The starting design was a 93-residue helical minibinder set against UDP-N-acetyl-D-mannosamine dehydrogenase from Pseudogracilibacillus auburnensis, of which the sequence here may be a single domain.

Target: MPTHVLKRIRDIMREHNIKDISKVGLYGLTYKENVDDTRESPTLQILERMDEHLAFGVKVFDPFVKERIVDHQFKNFEDFINEIEILVIMVGHDHIKNNMELIKDKFILDTRNICTFEGTYKL

Starting binder: SRKDYLAHVRKVMNNLGLALFVAETEKEIRYYEKLVDEAIDDYLKNGKASKKEAAQLEELRSLIHKAIDGHLNDAKLYKIYAKKIKKLLKEIN

Computed backbone of the complex, before any changes:
């Protein structure tokens, strides 16, 4: 899963001529919806792989993980969304389901199949 | 300003990192290596680097070249040099 997500991010970046990793945002740090538990987090695995390749600057947000556990982790969702062009939904928290209007203008990789509108990228 | 030069070096390095991550051809990786060299040269020439900063930038250059050689030839060497690059980047302000 981490390798496949990384390849999809690369493909979306190439398709849209996005060459700045800091325009990529990963939503969700937990292993499942509506919890604050980061054990076995796919997002942490992705971040580790990017770090190994010196690919720094990807942004991160999770509404349930309040403490800063990774670099470039945002506390405010709107600040996070306004700083990115590609949104990768790793966890389908109710929070993002309730904020669909805020994300419609982004290139979205929806790994959880939770978006109610057309035009998102799937795995 | 001096902060602008450092920020440019960091941005070009992230582009190199993306090239390494997506497994670009050696030609493309060497292209990004050249861009990092140019960014460092520009900082050294125009960015008012102190003696300490100049030494750090030259060390960074050397480590990046070694990391790219490792990426292309020996993943264990890549990992060693990538770790050193991360440490050095934290020391450079």

All structures and effects described here were computed, and none has been confirmed by experiment.

The binder sat on the target through helices 1 and 4. From helix 1, N14 lay against target F56 and hydrogen-bonded to its backbone, L18 touched target M13 and I21, F21 met target L6 and H53, and V22 rested on target R10. From helix 4, Y78 hydrogen-bonded to the backbone of target E52, while A82, I85 and K86 gathered around target L54. Binder K86 also leaned on target F56 and formed a salt bridge with target D51. This design was the first template, the running best on which each variant was built and against which it was judged.

N15D+E24Y was predicted to be neutral. Binder N15, in helix 1, and E24, in the following loop, had only grazed target K19 and R14, and neither replacement found a stable partner. The pose shifted, bringing binder L20 onto target H53 and L54 while binder N14 left target F56, so gains and losses may have cancelled. The template was kept.

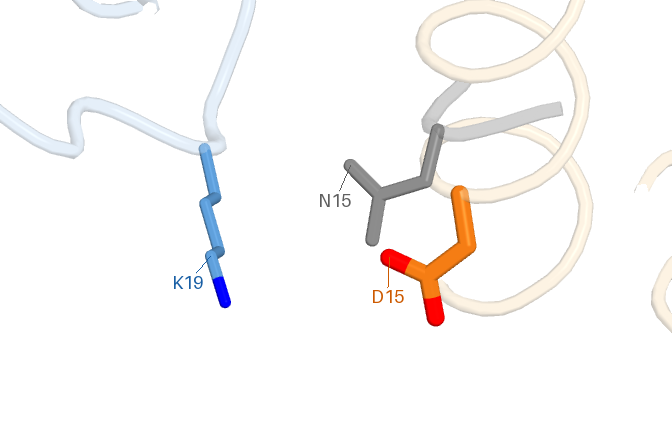
Binder N15D beside target K19, with the old side chain in gray, the new one in orange and target residues in blue. The close-ups each come from a single predicted structure, whose polar contacts are dashed; a bond that most other predictions lack is treated as absent in the text.

N15S+L18I was disfavored by the calculation. The binder's new serine hydrogen-bonded to the backbone of target K19, and its isoleucine kept target I21 but exchanged M13 for A55. Binder K86 also came off target L54. The added hydrogen bond evidently did not make up for the other changes, though the cost could not be assigned to either mutation.

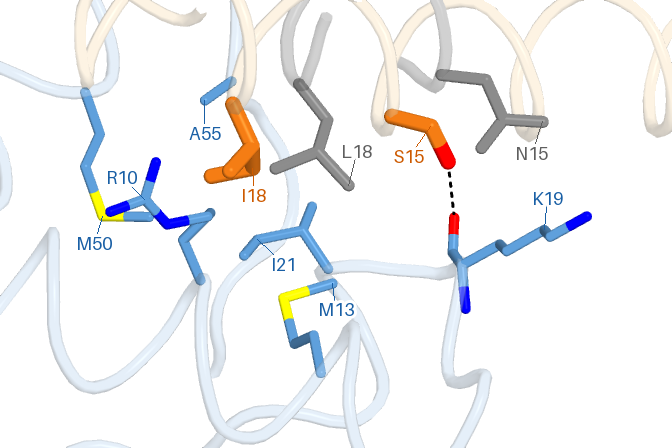
Binder N15S and L18I among target R10, M13, K19, I21, M50 and A55.

With G17F+F21E, the modelled interface deteriorated sharply, and no reliable pose emerged. Binder G17 had sat just off target H53, L54 and A55, where a phenyl ring might not fit, and the second mutation put a charge where binder F21 had met target L6 and H53. Either could have been responsible.

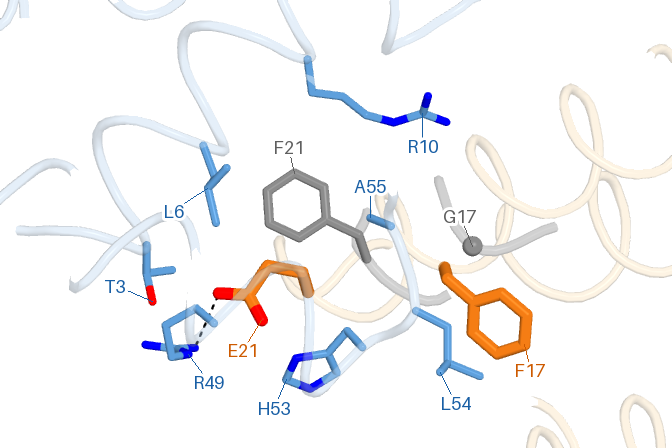
Binder G17F and F21E with target T3, L6, R10, R49, H53, L54 and A55.

N14D made no appreciable difference to the prediction and was not retained. The binder's aspartate gave up the hydrogen bond and packing with target F56 and settled against target I21. A carboxylate cannot donate a hydrogen bond as an amide does, but this particular bond appeared dispensable.

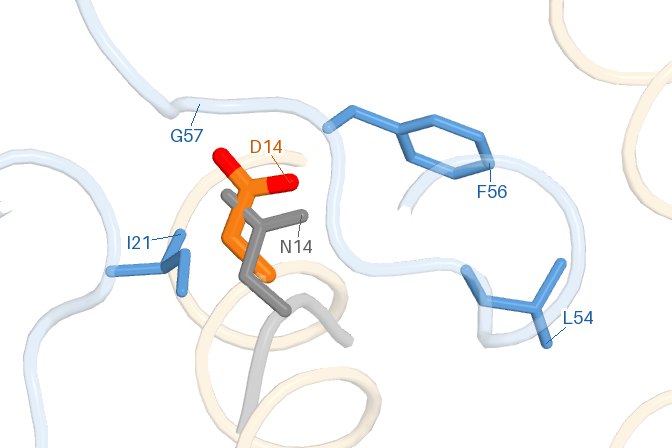
Binder N14D near target I21, L54, F56 and G57.

H71F+A82S was predicted to be beneficial and became the template. In binder helix 3, H71 had made no lasting contact, whereas the phenylalanine just reached target H53. Binder S82 lay on target L54 much as the alanine had. These small differences did not clearly explain the gain, and neither mutation was tested alone.

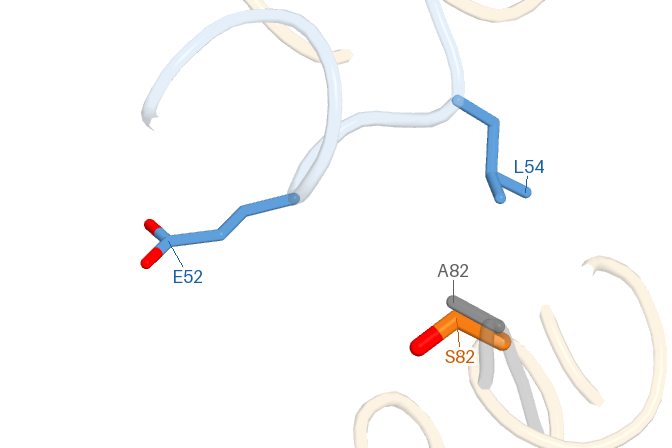
Binder A82S next to target E52 and L54.

E24T was expected to hurt. In the new template, binder E24 formed salt bridges with target R10 and R14; the shorter threonine only brushed R14, and binder K86 lost its packing against target L54. In this pose, the glutamate's reach toward the arginines seemed useful.

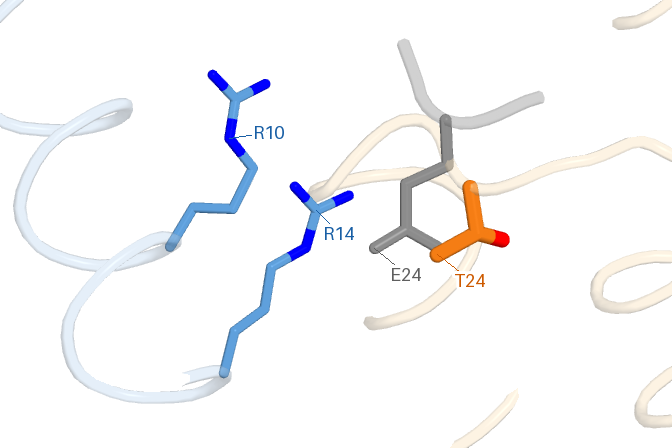
Binder E24T facing target R10 and R14.

E24R+K86R was less likely to bind, by the model. Binder R24 found no partner, understandably for a positive side chain facing arginines. Binder R86 still touched target D51 and F56 but lost the salt bridge and the contact with target L54. With ion pairs gone at both sites, their separate costs were unclear.

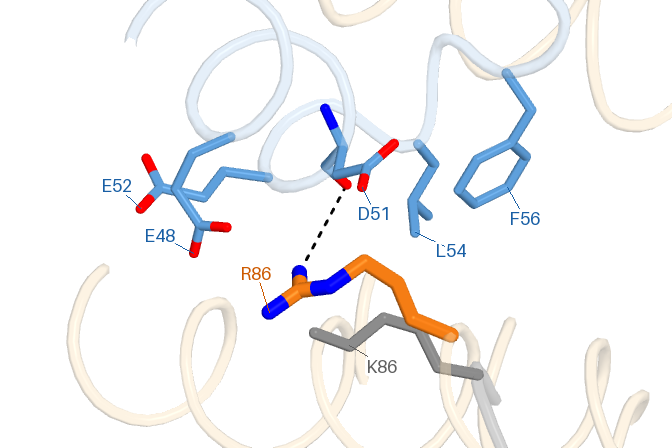
Binder K86R with target E48, D51, E52, L54 and F56.

The calculation disfavored K11R+L18W. Binder K11 had paired with target D20 in the template, and the arginine did not. The tryptophan kept target M13, left R10 and I21, and reached K19 and the backbone of target I18. The pose shifted, possibly to accommodate the large ring, giving binder F21 more packing but costing binder N14 and N15 their hydrogen bonds to the target backbone.

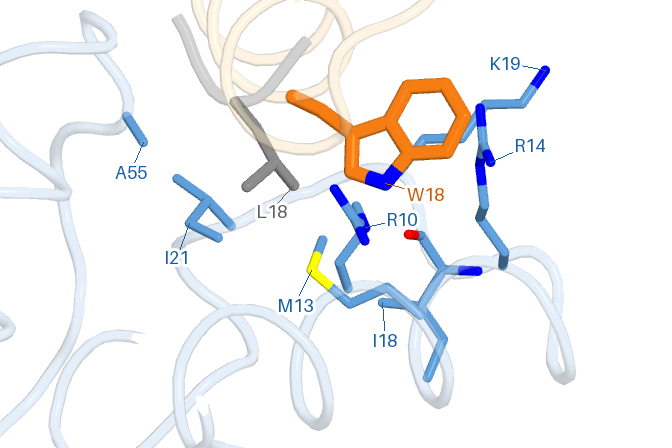
Binder L18W among target R10, M13, R14, I18, K19, I21 and A55.

N15Y was strongly favored by the calculation and became the template, with F71 and S82 carried along. Binder N15 had hydrogen-bonded to the backbone of target K19, yet the tyrosine made no persistent contact at all. Instead the pose changed: binder N14 left target F56 to hydrogen-bond with the backbone of target K19 and I21, binder M13 moved onto F56, and binder K11 came away from target D20. The benefit was presumably indirect, arising from a better seating of helix 1.

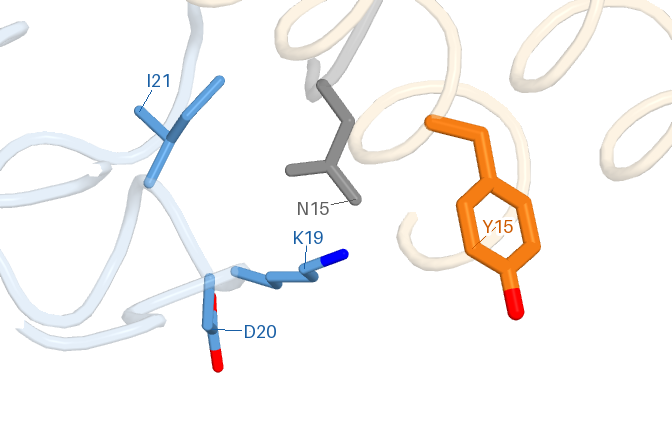
Binder N15Y near target K19, D20 and I21.

For E28D+K86R the prediction was essentially unchanged, so the template stayed. Binder E28, in helix 2, had formed a salt bridge with target R14 that the shorter aspartate did not keep. Binder R86 this time preserved the salt bridge to target D51 and the packing on L54, adding a hydrogen bond to the D51 backbone while losing F56. Arginine therefore seemed workable here, although opposing effects could have been hidden.

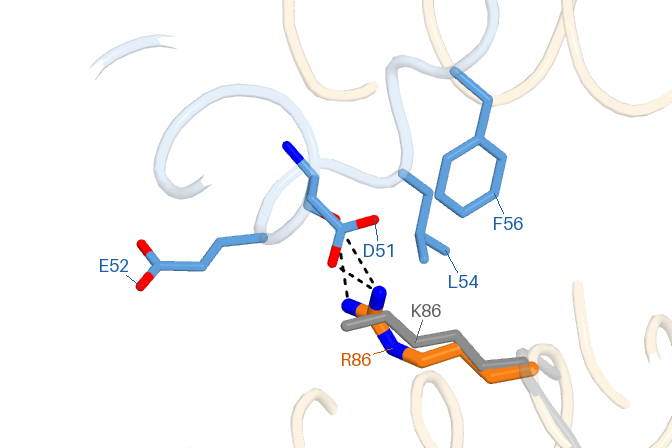
Binder K86R alongside target D51, E52, L54 and F56.

L20A+E24D was predicted to be strongly deleterious. Binder L20 had covered target H53 and L54, whereas alanine scarcely reached H53, and binder F71 lost its contact with that histidine too. Binder D24 formed salt bridges with target R10 and R14, so lost nonpolar packing was the likelier cause, though it was not isolated.

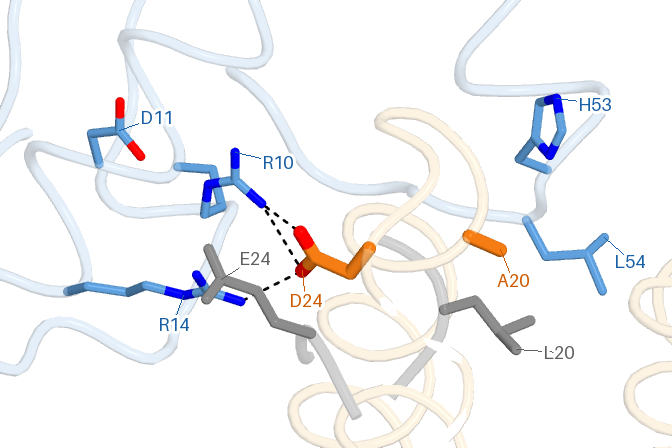
Binder L20A and E24D with target R10, D11, R14, H53 and L54.

K86I was expected to hurt badly. The binder's isoleucine still lay on target L54 and F56 but could not pair with D51. Helix 1 suffered as well, with binder M13 leaving target F56 and binder N14 losing its backbone hydrogen bonds. Together with the arginine variants, this suggested that the position needed a charged tip as well as a nonpolar stem.

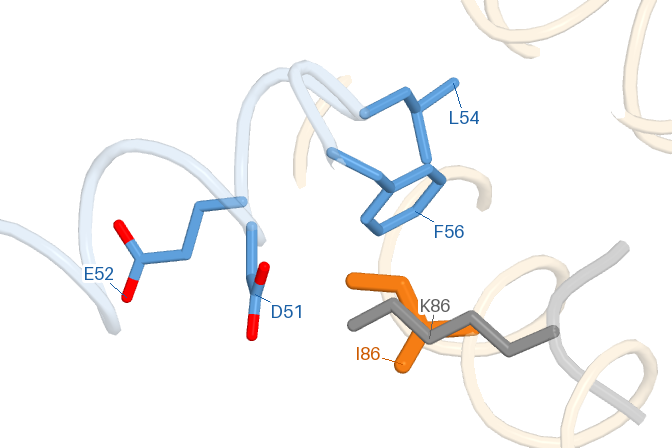
Binder K86I against target D51, E52, L54 and F56.

The modelled interface also deteriorated greatly with E28Q. The binder's glutamine made no stable contact in place of the salt bridge to target R14, and the contacts of binder M13 and N14 were again lost. Since D28 had dropped the same bridge without a net penalty, the bridge alone was a poor explanation; negative charge in this area may have mattered.

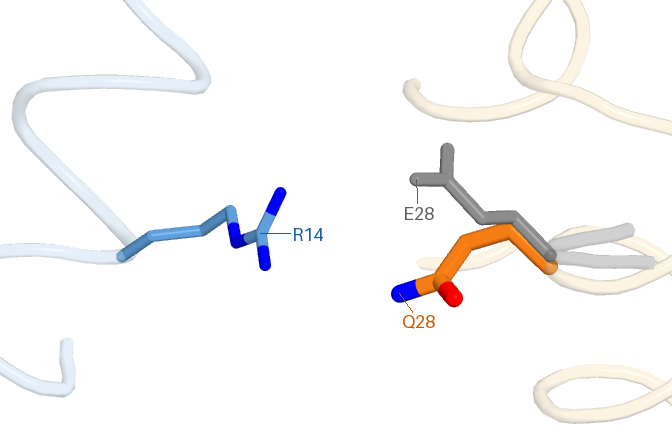
Binder E28Q near target R14, with the old binder laid onto the new pose.

N14Q+F71K was predicted to be deleterious. One methylene longer than asparagine, binder Q14 lost the hydrogen bonds to the backbone of target K19 and I21 and only skimmed that region. Binder K71 made little contact with target H53, on which the phenylalanine had rested in the template. Both losses could have contributed.

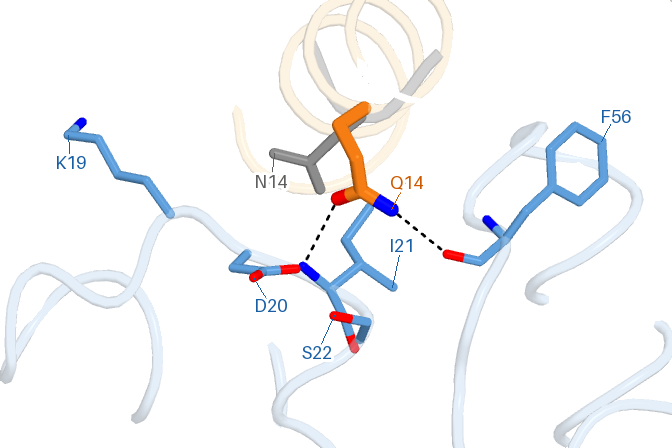
Binder N14Q with target K19, D20, I21, S22 and F56.

G17I was far less likely to bind, by the model. Where binder G17 had lightly touched target I21, H53, L54 and A55, isoleucine pressed on I21 and A55. However, binder M13 and L89 both left target F56, and binder N14 lost its bond to target I21. As may have happened with phenylalanine, bulk here probably prevented helix 1 from lying close.

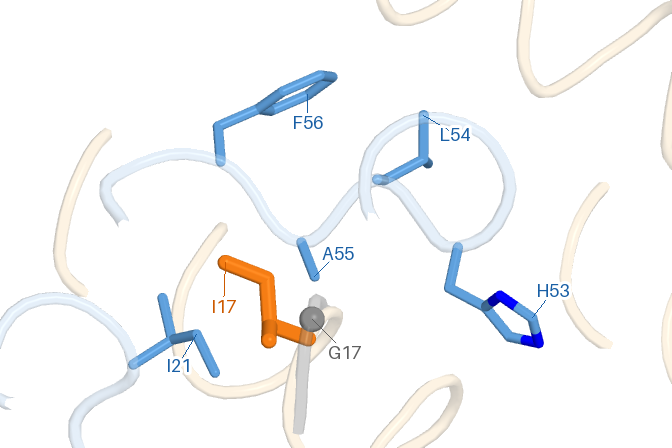
Binder G17I among target I21, H53, L54, A55 and F56.

F21Y+F71Q was heavily disfavored and gave no trustworthy pose. In the template, binder F21 nestled among target L6, I9, R10, M50 and A55, a largely nonpolar site where a hydroxyl might be hard to accommodate. The glutamine also removed the binder ring that had rested on target H53, so the tyrosine could not be blamed alone.

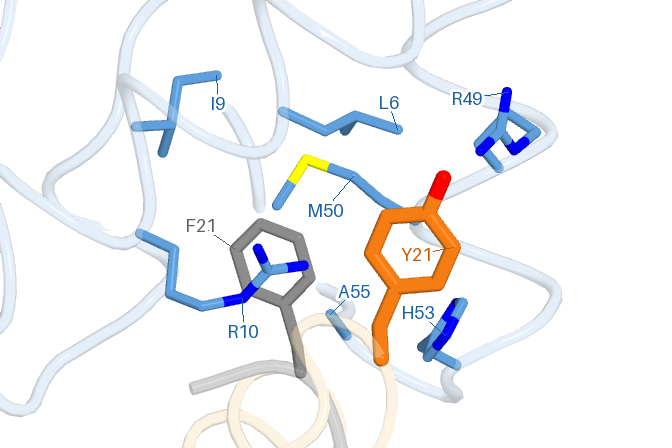
Binder F21Y with target L6, I9, R10, R49, M50, H53 and A55, the variant laid onto the template's pose.

E24K came out neutral in the calculation and was not adopted. Binder E24 had packed and paired with target R14, but also lay near the like-charged target D11. Lysine kept the packing and exchanged that repulsion for one with R14. In this pose, the salt bridge was apparently not essential.

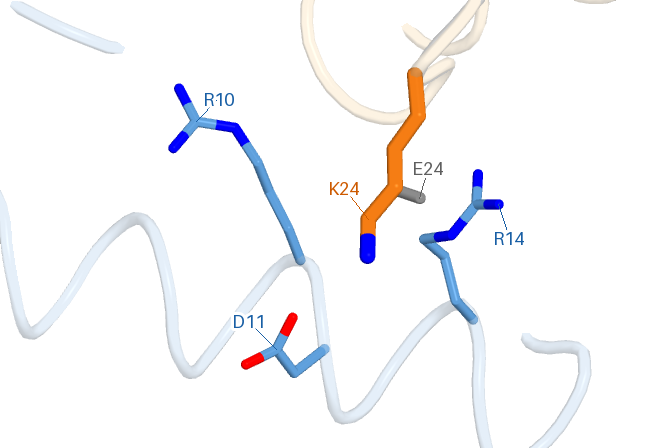
Binder E24K beside target R10, D11 and R14.

With E24Q, the modelled interface deteriorated severely, leaving no dependable pose. The glutamine removed the charge that paired with target R14, but lysine had reversed that charge without penalty, so the contacts did not account for this result.

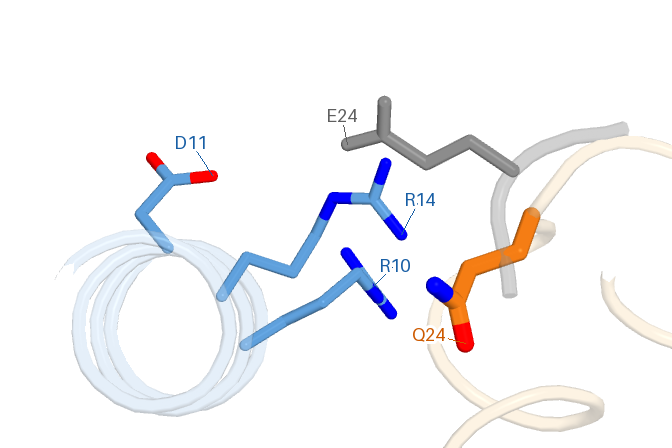
Binder E24Q near target R10, D11 and R14, the variant laid onto the template's pose.

The best design overall carried N15Y+H71F+A82S. It was strongly favored over the start, and its interface was predicted with confidence.

Final binder: SRKDYLAHVRKVMNYLGLALFVAETEKEIRYYEKLVDEAIDDYLKNGKASKKEAAQLEELRSLIHKAIDGFLNDAKLYKIYSKKIKKLLKEIN

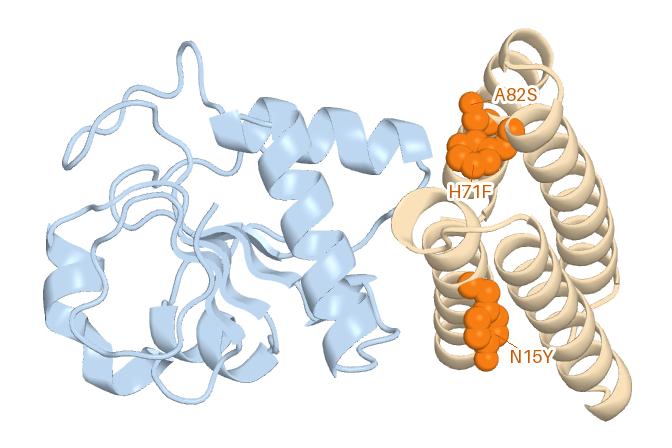
The whole final complex, with the target in pale blue, the binder in pale orange and the side chains that differ from the start as orange spheres.

For this target, the predictions favored a closely seated helix 1, with binder F21 in the nonpolar site formed by target L6, I9, M50 and A55, binder L20 over target H53 and L54, and glycine at binder position 17. Binder N14 offered a short amide to the backbone of target K19 and I21, in a pose that arrived with tyrosine at binder position 15. Binder F71 and S82, beside target H53 and L54, were favored as a pair. Binder position 86 suited a long, positive side chain able to lie on target L54 and reach D51. Near target R14, glutamates at binder positions 24 and 28 were the safest choice, although charge did not explain every result there.

The predictions argued against bulk at binder position 17, an uncharged residue at 86, glutamine at 24 or 28, and threonine at 24. Less certainly, because these came from paired mutations, they also discouraged replacing binder L18, shrinking L20, lengthening N14, or making F21 or F71 more polar.